# Shaping a nanobody against a putative quinol monooxygenase

The target, a putative quinol monooxygenase from Ilumatobacter: MSKVSVIAKITANEGQRSDMIAAMGTMMEHVEANEPDTLKYILMEDGQDDDVVWMYEEYTDDEAFQAHGTSDTMKELGAALRPYAAGRPQVIVCNPVRGKGL

The starting nanobody: QVQLQESGGGLVMTGGSLRLSCAVSGRSISRTQMAWFRQAPGKEREFVSGMIAVFDLTYSADSVKDRFTISRDKTKNTVYLQMNSLKPEDTAVYYCAASFILRGGENVKPSDFAYWGQGTQVTVSS

The site comprised a helical patch, from target Asp62 to Met74, and a strand, target Gln90 to Val93, preceded by a loop carrying target Arg88 and Pro89. Residues not marked as the target's belong to the nanobody, and numbering is sequential along each chain. All structures and binding effects were computed, and none was tested experimentally.

## The loop and the helical patch

The first mutant had glutamine in place of Asn107 and aspartate in place of Lys109, both in CDR3. The backbone of Asn107 had hydrogen-bonded to target Arg88, and Lys109 had held a like charge nearby. From what the model said, the pair likely diminished binding greatly. No reliable pose emerged to explain why, and the starting design was retained.

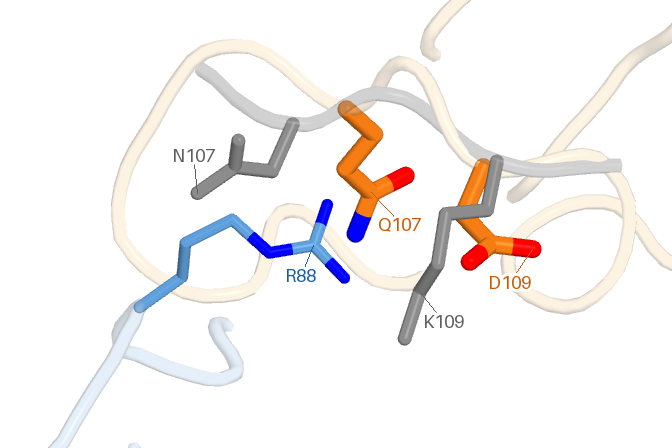
Gln107 and Asp109, laid onto the earlier pose near target Arg88, with old side chains gray, new ones orange and target residues blue. The close-ups each come from a single predicted structure, whose polar contacts are dashed; the text follows the consensus of the predictions, so the two can differ.

Next came histidine in place of Arg31 in CDR1. The arginine had formed a salt bridge with target Asp62, touched target Val4 and Val93, and hydrogen-bonded to target Asn95 and the backbone of target Ser2 and Lys3. The computed verdict was stabilizing, making this the best design so far. His31 hydrogen-bonded to target Asp62 and rested on target Val93. Contacts became fewer, so perhaps the compact ring simply cost less to immobilize than a flexible arginine.

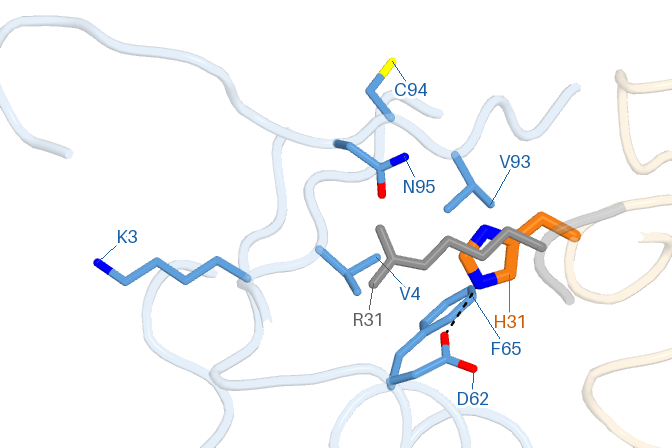
Histidine in place of Arg31, near target Asp62, Val93 and Asn95.

Another mutant had tyrosine in place of Phe55 in CDR2 and methionine in place of Leu102 in CDR3. Phe55 had covered target Phe65, Gln66, Gly69 and Thr70, while Leu102 had paired backbones with target Val91. With both mutations, the complex was predicted to be less stable. Met102 preserved the pairing, but Tyr55 touched only target Gly69, suggesting poorer coverage of the helix in this combination.

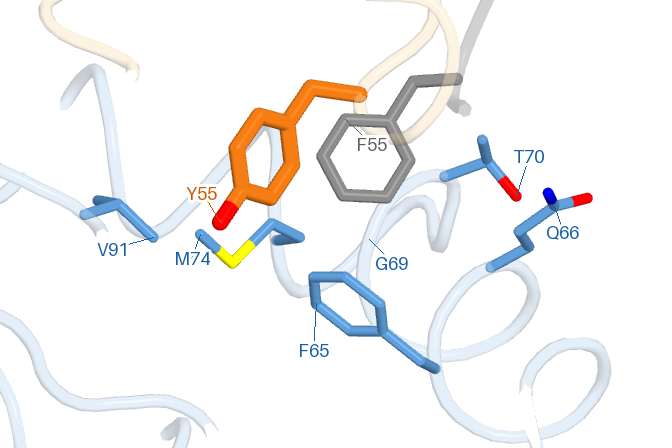
Tyrosine in place of Phe55, near target Phe65, Gln66, Gly69 and Thr70.

Tyrosine in place of the helix-covering Phe55 was then combined with leucine in place of Ser30, a CDR1 residue without a lasting contact. According to the model, this likely enhanced binding, and both were carried forward. Leu30 lay against target Asp62 and Gln66, Tyr55 met target Gly69 and Met74, and Arg27 gained a hydrogen bond to target Val93. Leucine plausibly buried surface beyond serine's reach, although neither mutation was tested alone.

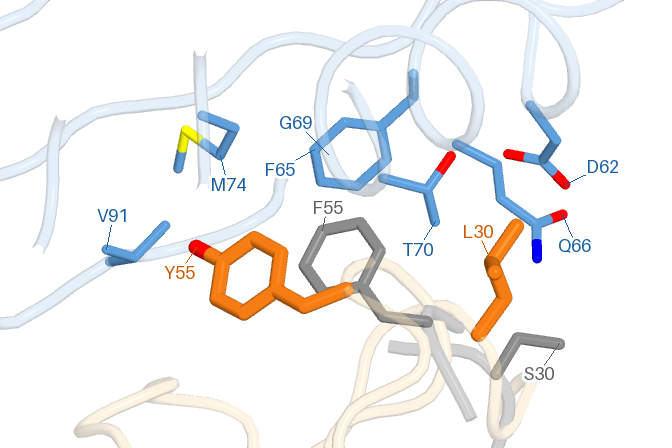
Leu30 and Tyr55 replacing serine and phenylalanine, near target Asp62, Gln66, Gly69 and Met74.

## The strand and its surroundings

Proline in place of Glu106 altered a CDR3 residue that had only grazed target Arg82 and Arg88. The prediction was strongly destabilizing. Pro106 made no persistent contact, and since there had been little to lose, its ring may have constrained the loop unfavorably.

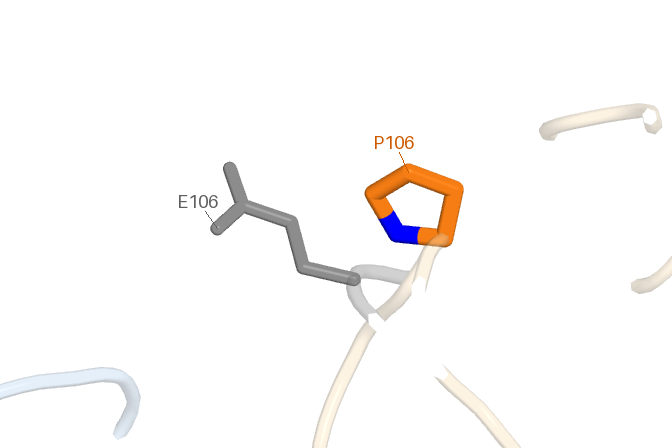
Proline in place of Glu106, with the old binder laid onto the new pose.

A triple mutant had threonine in place of Tyr55, histidine in place of Asp56 and valine in place of Leu102. Tyr55 had touched target Gly69 and Met74, Asp56 had brushed target Thr70, and Leu102 had rested on target Val91 and Val93. Given these changes, the complex was expected to be far less stable. The binder could not be placed confidently, though shrinking two packing residues at once was a plausible cause.

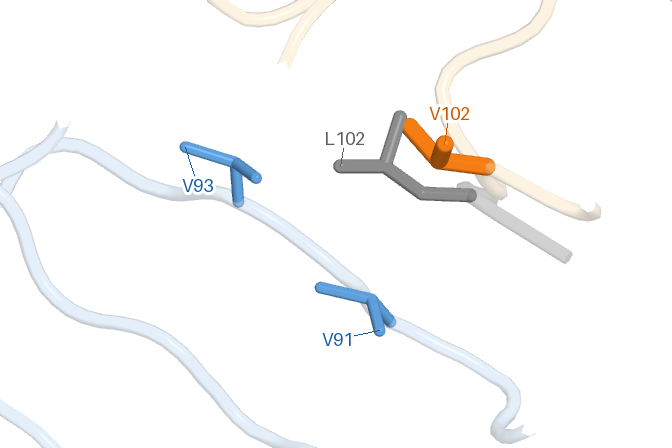
Valine in place of Leu102, near target Val91 and Val93.

Methionine in place of Leu30 came with tyrosine in place of Ala53 and phenylalanine in place of Leu102. Leu30 had contacted target Asp62 and Gln66, Ala53 in CDR2 had skimmed the latter, and Leu102 had held the target strand. The model indicated that binding likely fell sharply. Three larger side chains might have crowded the interface, but there was no dependable pose to confirm it.

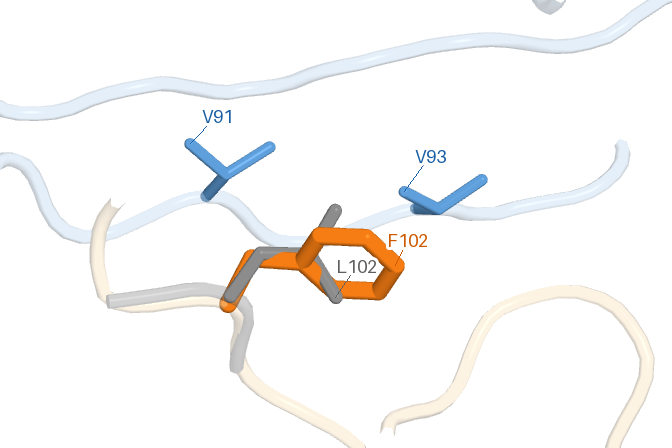
Phenylalanine in place of Leu102, near target Val91 and Val93.

The next mutant had isoleucine in place of Thr32, methionine in place of Leu102 and leucine in place of Gly104. Only Leu102 had made steady contacts, with target Val91 and Val93. The computed effect was stabilizing, and all three entered the best design so far. Ile32 made no regular contact, and Met102 kept the backbone bond to target Val91. Leu104 paired backbones with target Pro89 and nestled against target Pro89 and Val91. This extended grip on nonpolar surface was a likely contributor, though the three effects were not separated.

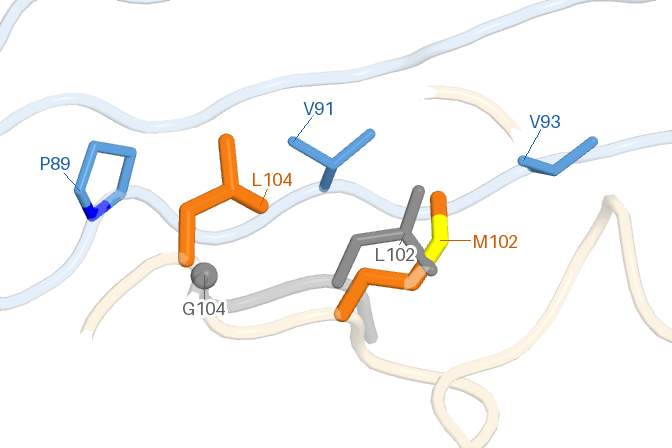
Met102 and Leu104 replacing leucine and glycine, near target Pro89, Val91 and Val93.

Phenylalanine in place of Met102, the partner of target Val91, accompanied tryptophan in place of Val108, which had scarcely reached target Arg88. With this pair, the modelled complex was much less stable. Phe102 kept the backbone bond and added target Val93, Trp108 remained peripheral, and Ile101 lost target Ile92. The added bulk may have shifted CDR3.

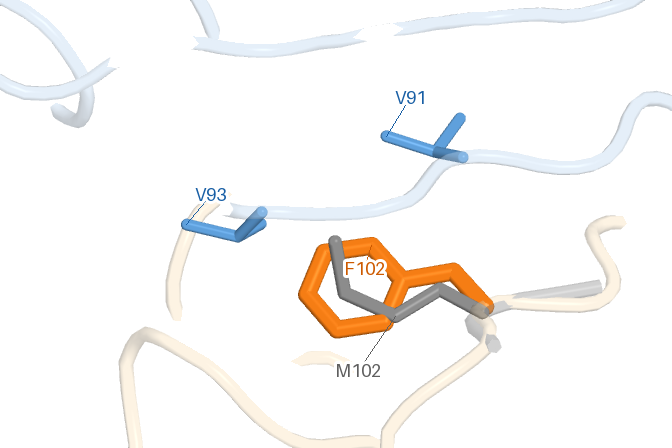
Phenylalanine in place of Met102, near target Val91 and Val93.

## Around target Arg88

Serine in place of Arg103 removed a side chain that had lain against target Arg88 despite their shared positive charge. By the model's account, binding likely diminished greatly. Ser103 only brushed target Arg88, Pro89 and Gln90. Whatever the arginine supplied in packing or loop shape apparently outweighed any repulsion.

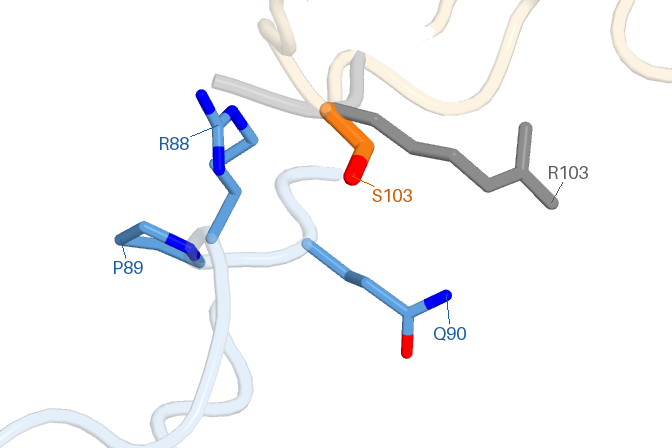
Serine in place of Arg103, near target Arg88, Pro89 and Gln90.

Alanine in place of Asn107 shortened a residue whose backbone had bonded to target Arg88. The predicted verdict was destabilizing. That bond survived, so direct contacts did not explain the loss.

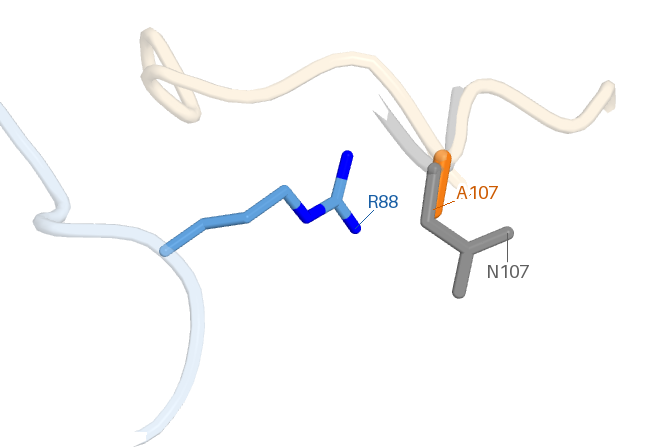
Alanine in place of Asn107, near target Arg88.

Leucine in place of Asn107 put a larger nonpolar group at the same backbone contact. Assuming the binder acquired it, the complex was expected to be far less stable. The bond to target Arg88 disappeared, and Ile101 left target Gln90. Asparagine often supports turns, and such a role would fit both the alanine and leucine results.

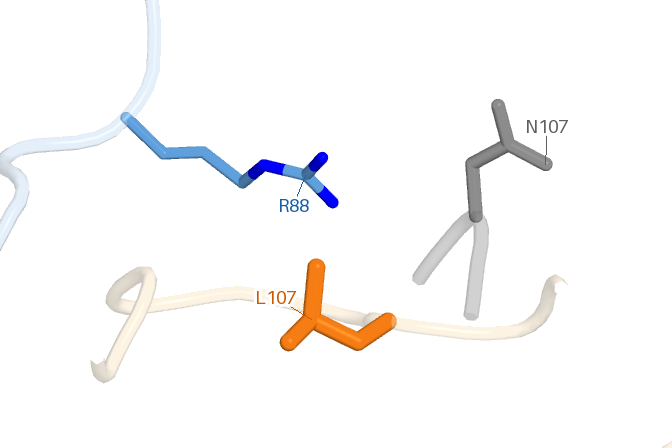
Leucine in place of Asn107 near target Arg88, with the old binder laid onto the new pose.

## Across the helix and strand

Glutamine in place of Tyr55 removed a ring that by then rested on target Phe65 and Gly69. The model suggested that this likely weakened binding severely. Gln55 retained only target Gly69. Glycine leaves a shallow spot on a helix, which a flat ring probably covered better than a flexible amide.

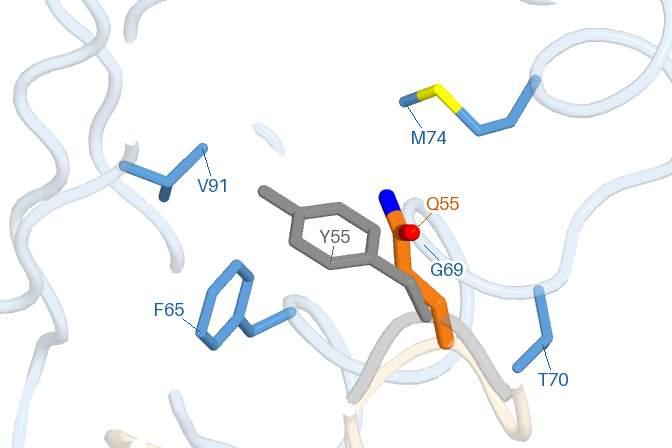
Glutamine in place of Tyr55, near target Phe65 and Gly69.

Alanine in place of Arg27 removed the CDR1 side chain bonded to the backbone of target Val93. The computed verdict was roughly neutral, and Arg27 stayed. Ala27 had no lasting contact, suggesting that the bond had been worth little, perhaps because water could replace it.

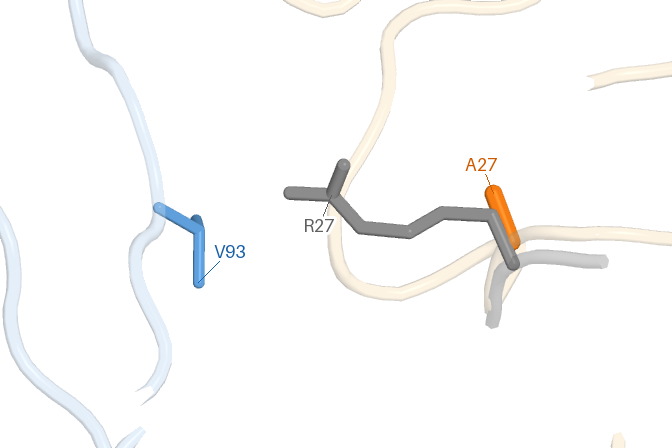
Alanine in place of Arg27, near target Val93.

Tryptophan in place of Tyr55 came with histidine in place of Leu104. Tyr55 had covered target Phe65 and Gly69, while Leu104 had held target Pro89 and Val91. With both changes, the complex was predicted to be far less stable. Trp55 touched more of the target, but His104 lost the leucine's contacts and lay against target Arg88, which parted from Arg103 and Asn107. Disruption of CDR3 seemed the likelier cause, though tryptophan could not be cleared.

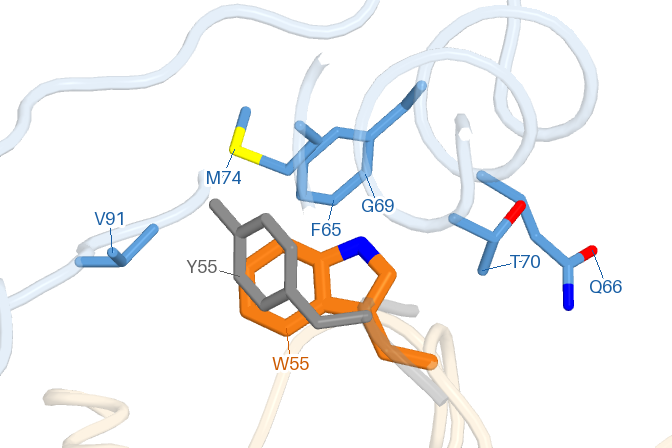
Tryptophan in place of Tyr55, near target Phe65, Gly69, Thr70 and Val91.

Phenylalanine in place of Leu30 and isoleucine in place of Arg103 changed residues touching target Asp62 and Arg88, respectively. From what the model said, binding likely dropped steeply. Phe30 met target Gln66 instead, Ile103 still touched target Arg88, and Tyr55 traded target Phe65 for Met74. A new salt bridge from Asp56 to target Lys75 apparently did not offset the altered packing, and neither mutation could be blamed alone.

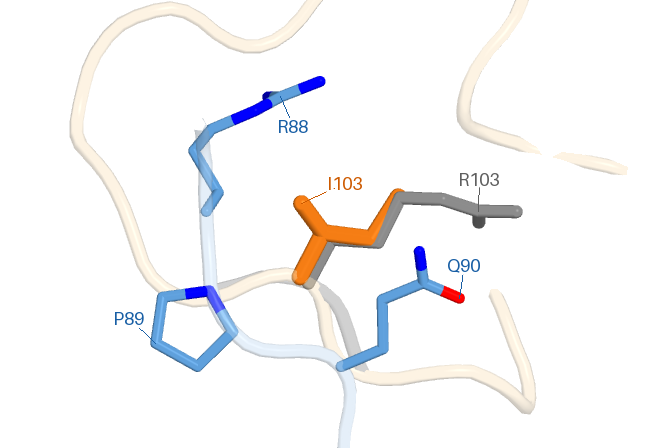
Isoleucine in place of Arg103, near target Arg88, Pro89 and Gln90.

## The whole interface

The best design overall carried Leu30, His31, Ile32, Tyr55, Met102 and Leu104. It had a confidently modelled interface and was predicted to bind far better than the start.

Its sequence: QVQLQESGGGLVMTGGSLRLSCAVSGRSILHIQMAWFRQAPGKEREFVSGMIAVYDLTYSADSVKDRFTISRDKTKNTVYLQMNSLKPEDTAVYYCAASFIMRLGENVKPSDFAYWGQGTQVTVSS

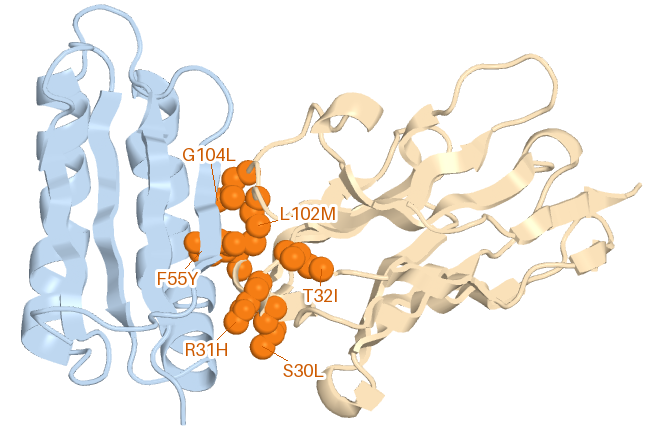
The final complex, with the target pale blue, the binder pale orange and mutated side chains as orange spheres.

The predictions favored a CDR3 that paired backbones with target Val91 and Pro89 through positions 102 and 104, with sizeable, nonaromatic hydrophobic side chains at 101, 102 and 104. Around target Arg88, they favored keeping Arg103 and Asn107, alongside a salt bridge from Asp112 that was never varied. On the helical patch, they favored histidine at 31 and, as a pair, leucine at 30 and tyrosine at 55, whose ring covered target Phe65 and Gly69.

They disfavored proline at 106, nonpolar replacements at 107, loss of the ring at 55, and the combinations containing phenylalanine or valine at 102. Removing a positive charge near target Arg88, however sensible it looked, lowered predicted binding in every mutant that did so.